Side-chain replacements in a nanobody against TerB

The binder covers a mostly helical surface of the tellurite resistance protein TerB from Myxococcota, along with a loop near its N terminus and another near its C terminus. All structures and binding effects here are model predictions, not experimental findings.

Target sequence: MDRRRSIHVMANNNDSGLRPQEVEVFARGLWYLATIDGEAEAREQALIREFLDEANSDLKWEEVTRGDFAPIEAATVLETTFLRRIFMKVAVALVHADGVYTDNERTAIGEFADVFGMSNADFGVIEQEGKRVGLATE

Starting nanobody: QVQLVESGGGLVQPGRSLRLSCAASGYTIRGSIVAWYRQAPGKQRELVASIFFFGFTDYADSVKGRFTISRDNGKNTVYLQMNSLKPEDTAVYYCNVGGGKYWGQGTQVTVSS

Here is the predicted structure of the unmutated complex.
């Protein structure tokens, strides 16, 4: 265990509760969705950067934007229903950020739901809730 | 040192409301996954509500529409507003930050006529 160096989480740390690997998969999964129809919109890129800032991550943008991601990678890293639901809500809100929710985006979000083992009922609820919340709350 | 201080529990009649608070010190809740769990006697601890990035929330089906989680980053405090309380809501309620890393001592909520 690399943490054997006695590098423990310090008092006053403000980590998000996501491991670095989970933050990476979150950001890369959102990038996958943002680029499903070509170039990511400026608003979508900004939202992913805001996620990294809220997660207090030092993950470099080059790592986020690598083009070798697939939804199954999210399932191998986000191992709990809790984390999977968080991802799905953020993902649905991201694809609605520019006001256009395309068939390709819907299909890609469905791929995440499938690899997460989510029921159609759960997915339907999350889709409605994510649509209502919106990432641009100003 | 991280400390979480829960408060606001008590004995109330069915149909009434309570508001739980969890004040954090030594840990910044902004950007953290924060949750309320509860544990009834003889049962396993269960997730009740969570708040995470961008203020997204999630709720157990049993409390949807009745409970609301929120946070005040300026006070570094998380709240659980519990409305229309039922006897089955009786439990010790725990706040949790850092996605399960730090837990409070719990506050008792008892709903009984």
């Amino acid at each position: 265990m690399d943490r054997r160096r006695s590098i423990h989480v310090m008092a006053n740390n403000n980590d998000s509760g996501l491991r670095p690997q989970e933050v990476e998969v979150f950001a890369r999964g959102l990038w996958y969705l943002a680029t499903i129809d070509g170039e990511a919109e400026a608003r979508e890129q900004a939202l992913i950067r805001e996620f990294l800032d809220e997660a207090n991550s030092d993950l470099k943008w080059e790592e986020v934007t690598r083009g070798d991601f697939a939804p199954i990678e999210a399932a191998t890293v986000l191992e709990t229903t809790f984390l999977r639901r968080i991802f799905m809500k953020v993902a649905v809100a991201l694809v609605h950020a520019d006001g256009v929710y395309t068939d390709n985006e819907r299909t890609a979000i469905g791929e995440f739901a499938d690899v997460f083992g989510m029921s159609n009922a759960d997915f339907g609820v999350i889709e409605q809730e994510g649509k209502r919340v919106g990432l641009a709350t100003e | 040192q991280v400390q979480l201080v829960e408060s606001g529990g008590g004995l109330v009649q069915p149909g009434r409301s309570l508001r739980l608070s969890c004040a954090a010190s030594g840990y910044t809740i902004r950007g953290s996954i924060v949750a309320w769990y509860r544990q009834a006697p003889g049962k396993q601890r269960e997730l009740v509500a969570s708040i995470f990035f961008f203020g997204f929330t999630d709720y157990a089906d049993s409390v949807k529409g009745r409970f609301t989680i929120s946070r005040d980053n300026g006070k570094n405090t998380v709240y659980l507003q519990m409305n229309s309380l039922k006897p089955e809501d009786t439990a010790v309620y725990y706040c949790n930050v850092g996605g399960g890393k730090y837990w409070g001592q719990g506050t008792q909520v008892t709903v009984s006529s």

Numbering is sequential along each chain, not by an antibody scheme. At the start, the binder's CDR1 lies along target D15 and S16, while CDR2 meets the helices bearing target F51, F82, I86 and K89. Each variant builds on the running best, and only improvements are carried forward.

Once G26T/T57F is made, the predicted interaction with the target is undermined. Binder position 26 has no steady contact either way. Binder T57 hydrogen-bonds through its backbone to target K89, whereas F57 bonds to the backbone of target G134 and lies against G134, L135 and A136. The binder moves, and its I33 loses a backbone hydrogen bond with target S16. The new contacts may come at the expense of the original seating, though neither replacement is tested alone.

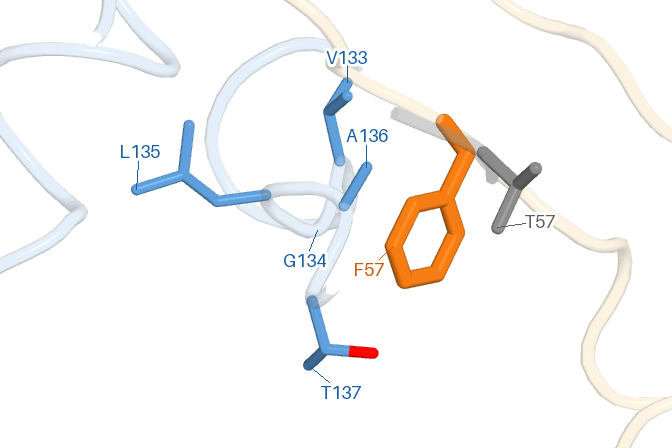
T57F beside target residues V133 to T137, with the old binder overlaid on the new pose, the old side chain gray, the new one orange and the target's residues blue. The close-ups each come from a single predicted structure, whose polar contacts are dashed; a bond that most other predictions lack is treated as absent in the text.

After F56I, the binder is predicted to bind tighter. In CDR2, F56 touches target K89, V90, A93, V133 and L135. I56 keeps K89, V90 and V133, while binder F54 gains target L47 and loses E54. A compact, branched side chain may fit this largely nonpolar patch more comfortably than a ring. F56I becomes the running best.

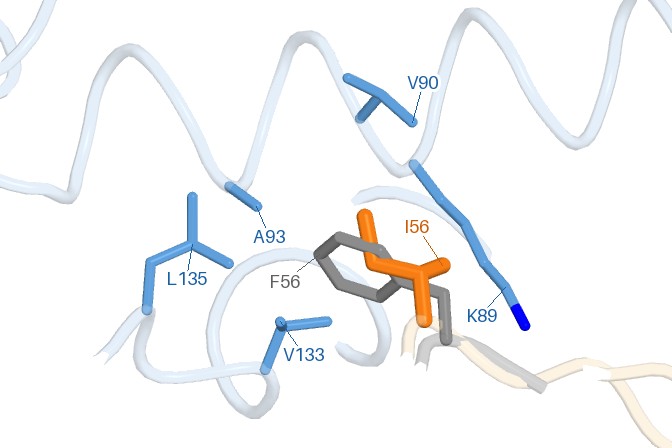
F56I with target K89, V90, A93, V133 and L135.

The T57R variant is modelled to bind the target worse. Arginine keeps the backbone hydrogen bond to target K89 and adds no contact. Elsewhere, binder R30 loses its salt bridge with target D53. That loss may contribute, but the local contacts do not explain the result.

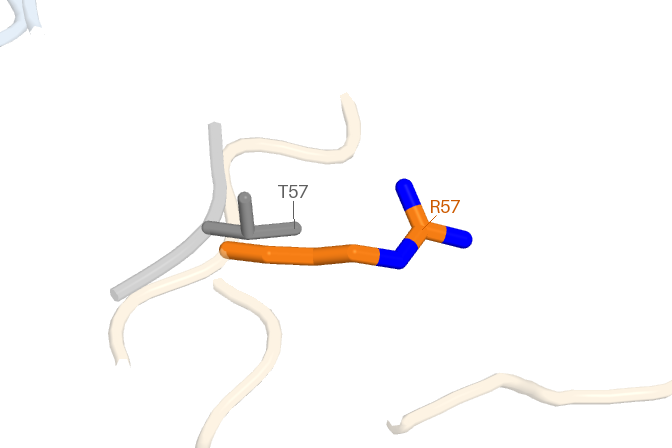
T57R, with no target residue close enough to be drawn.

The prediction for F52L is a setback. Binder F52, in CDR2, rests against target F82 and I86, while leucine reaches only I86. The aromatic ring probably covers this hydrophobic surface more fully.

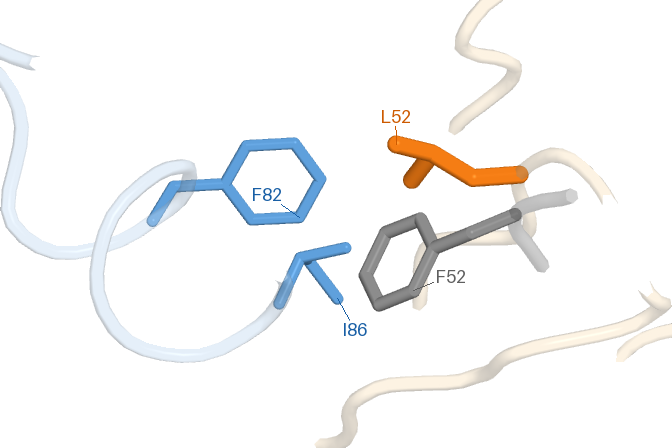
F52L with target F82 and I86.

Predicted affinity after G99R is improved. Binder G99, in CDR3, only grazes target S16 and G17. Arginine forms a salt bridge with target E22, hydrogen-bonds to the G17 backbone and lies along G17, F82 and L83. Binder Y27 also settles against target D15. A long side chain with a positive tip seems well suited to crossing the nonpolar residues and reaching the acid. G99R joins F56I in the running best.

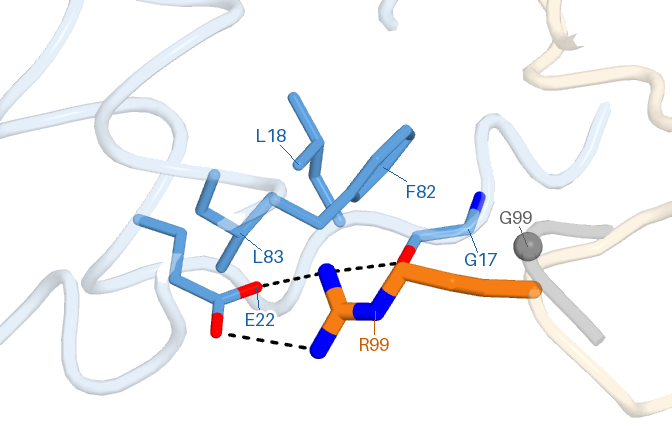
G99R with target G17, L18, E22, F82 and L83.

R99P weakens the computed affinity for the target. Proline retains only target F82, giving up the E22 salt bridge, the G17 hydrogen bond and the L83 contact. The binder repositions, and its F52 leaves target L18 and F26. Gains elsewhere apparently cannot make up for arginine's reach and charge.

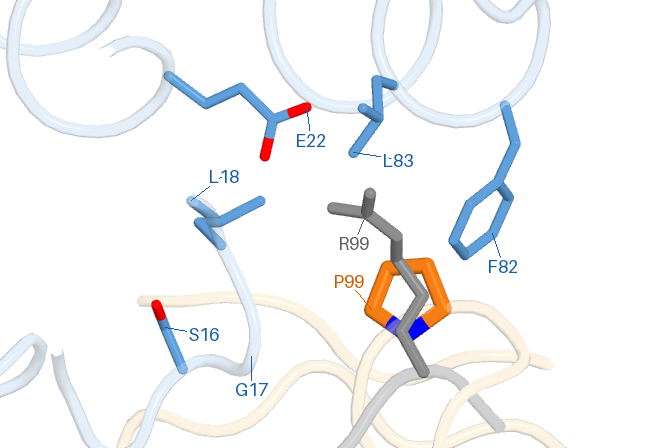
R99P with target S16, G17, L18, E22, F82 and L83.

With F53L, the predicted interaction is about the same as in the running best. Binder F53, in CDR2, touches target S16, F51, E54 and A55, and leucine keeps F51 and E54. Binder F52 trades target F26 and V90 for F51, and framework L47 gains target F82. The ring at position 53 appears dispensable, but with no clear gain F53 stays.

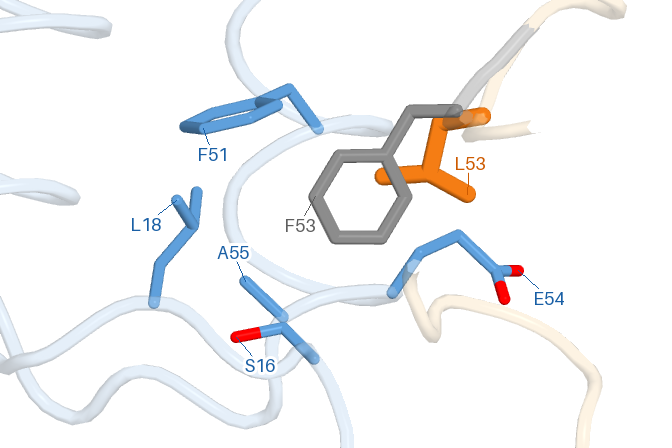
F53L with target S16, L18, F51, E54 and A55.

After I33P, the binder is expected to bind far more loosely. Binder I33, in CDR1, makes a backbone-to-backbone hydrogen bond with target S16 and touches L18 and F82. Proline keeps only F82, and binder F53 also loses target S16. Proline has no amide hydrogen to donate and restricts the backbone, which plausibly breaks the pairing with the target loop.

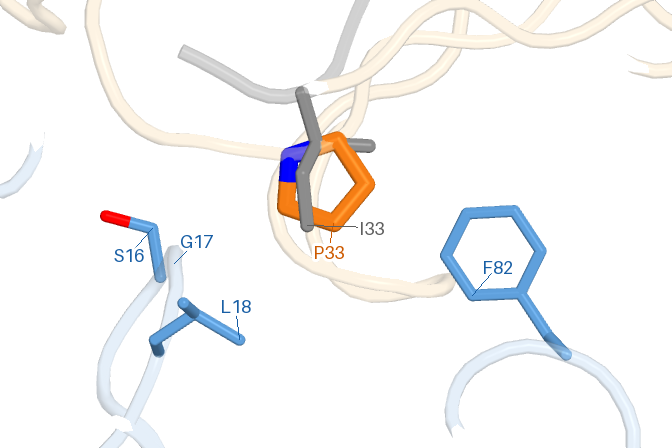
I33P with target S16, G17, L18 and F82.

The T57D variant is predicted to bind about as well as the running best. The backbone hydrogen bond to target K89 persists, and the acid forms no salt bridge. Binder F52 gains target F51, while binder F54 loses target V90. The side chain at 57 seems to offer little directly, and threonine is retained.

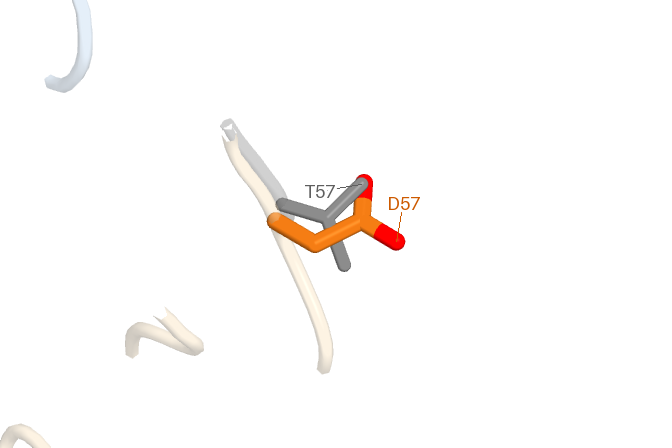
T57D, with no target residue near enough to appear.

For T57D/D58N, the modelled result is a step back. Binder D57 again holds the backbone bond to target K89. Binder D58, in CDR2, forms salt bridges with target R85 and K89, whereas asparagine keeps only a hydrogen bond to K89. Binder F54 also loses target E50. Since T57D alone is neutral, the lost charge at 58 is the likely cause, even though its removal ends a like-charge approach to target E129.

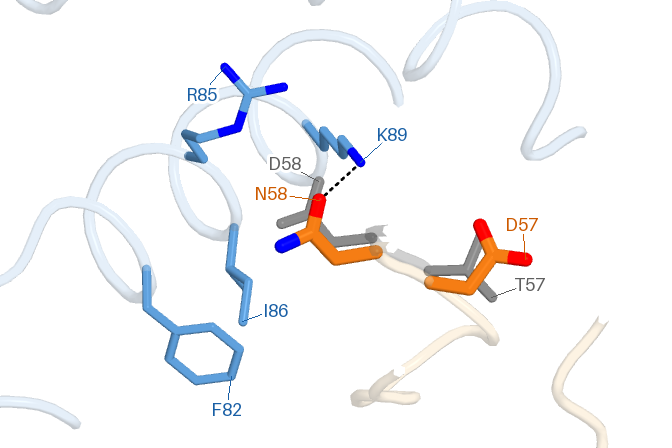
T57D/D58N with target F82, R85, I86 and K89.

Computed affinity after G31Y/F53M is reduced. Binder G31, in CDR1, only brushes target S16 and E54, while tyrosine lies against N14 and E54. Binder M53 keeps target F51 and E54 but loses S16 and A55, and binder I33 loses target L18. Methionine's contacts match those of the tolerated leucine, which casts suspicion on the bulky tyrosine, but neither replacement is isolated.

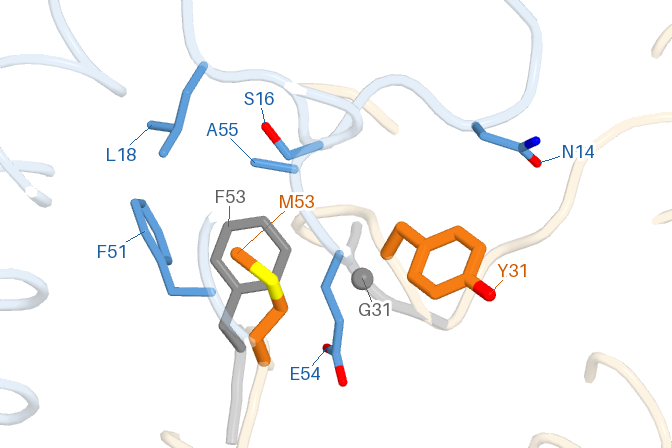
G31Y/F53M with target N14, S16, L18, F51, E54 and A55.

D58E/R99D lowers the predicted affinity. Binder E58 preserves the salt bridges with target R85 and K89 and adds contact with F82 and I86. Binder D99 scarcely reaches target G17 and loses arginine's other interactions, including the bridge to E22. A short acid at 99 is the more plausible culprit, consistent with R99P, though the effect of E58 alone is unknown.

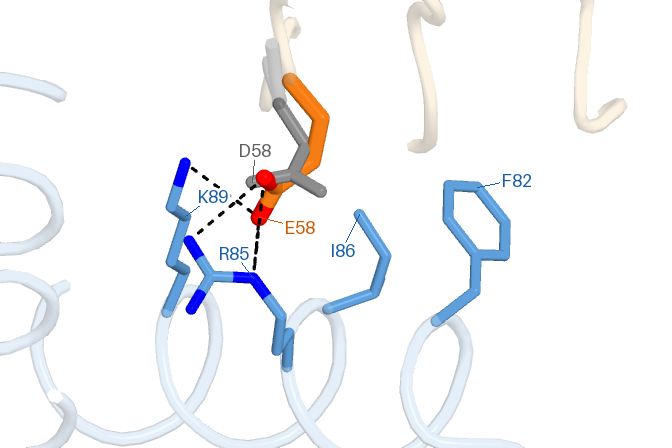
D58E with target F82, R85, I86 and K89.

Once T28N is made, the modelled interaction is essentially preserved. Neither side chain at this CDR1 position contacts the target steadily, which probably explains the indifference. T28 stays.

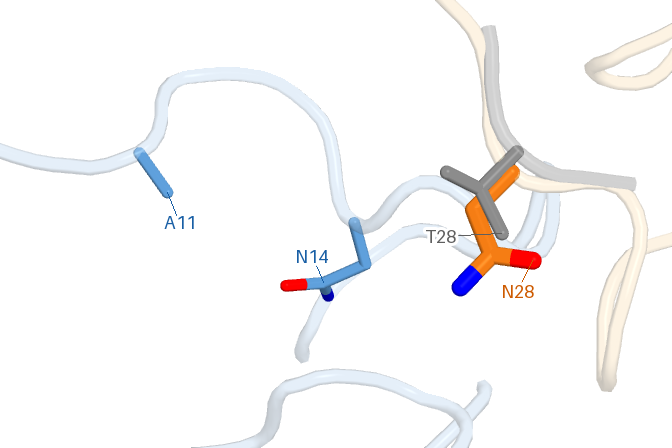
T28N with target A11 and N14.

After Y27K/F54L, the binder is expected to bind tighter. Binder Y27 touches target D15 and hydrogen-bonds to its backbone, and lysine exchanges that bond for a salt bridge. Binder L54 keeps target E50, F51 and L135, gives up L47 and V90, and makes a backbone hydrogen bond to target E54. Binder I33, L47 and F52 gain target G17, F82 and F51, respectively. Charge pairing and an easier fit in CDR2 could both help, and their shares cannot be separated. Both replacements enter the running best.

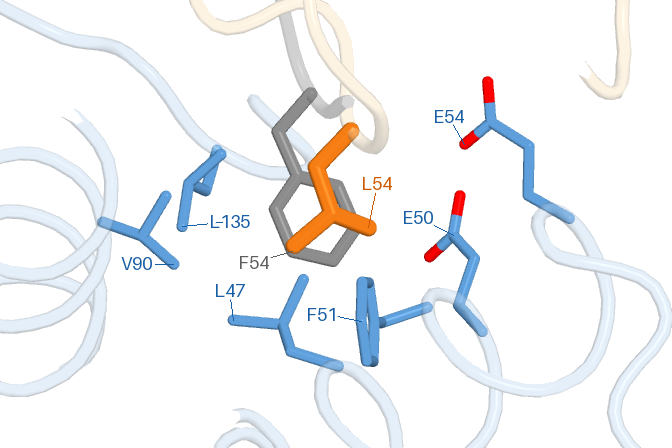
F54L with target L47, E50, F51, E54, V90 and L135.

The I33N/D58L variant is predicted to bind the target far worse. Binder N33 pairs its backbone with target D15 instead of S16 and leaves G17, L18 and F82, while binder K27 loses its bridge to target D15. Binder L58 touches target F82, R85, I86 and K89 but forms no salt bridge. A polar residue on a nonpolar patch and a nonpolar one beside basic residues could each be costly, in line with the earlier results at both positions.

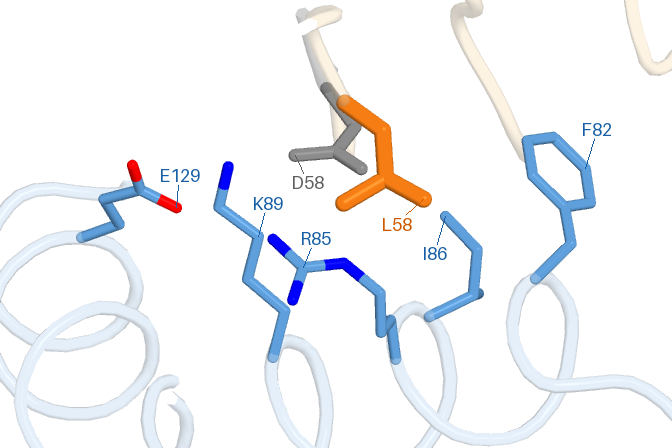
D58L with target F82, R85, I86, K89 and E129.

The best design overall is Y27K/F54L/F56I/G99R. It is predicted to bind far better than the starting nanobody, and its interface is modelled with confidence.

Final nanobody: QVQLVESGGGLVQPGRSLRLSCAASGKTIRGSIVAWYRQAPGKQRELVASIFFLGITDYADSVKGRFTISRDNGKNTVYLQMNSLKPEDTAVYYCNVGRGKYWGQGTQVTVSS

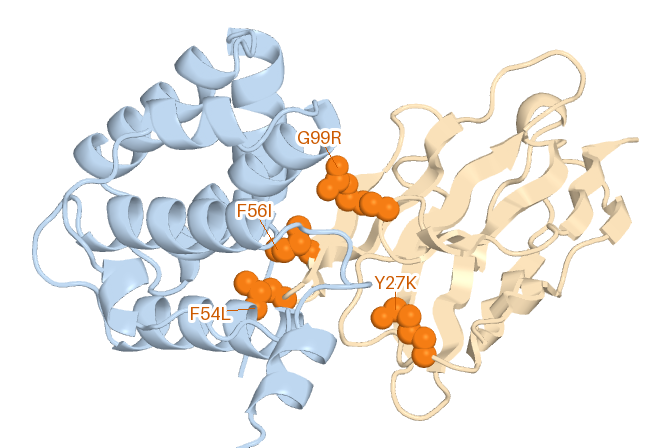
The whole final complex, with the target pale blue, the binder pale orange and the side chains that differ from the start as orange spheres.

The predictions favor a hydrophobic center on this target, ringed by matched charges. In the center, they favor binder I33 against target L18 and F82, with its backbone paired to S16, and an aromatic ring at binder position 52 by target I86. Binder position 53 accepts phenylalanine or leucine, isoleucine beats phenylalanine at 56, and leucine at 54 succeeds in combination with K27. Around the edge, they favor binder R99 reaching target E22, an acid at binder position 58 facing target R85 and K89, and possibly binder K27 beside target D15. Binder position 57 contributes through its backbone and accepts threonine or aspartate. The changes to avoid are proline at 33 or 99, leucine at 52, arginine at 57 and loss of the charge at 58 or 99, and probably also a polar side chain at 33 or bulky rings at 31 and 57.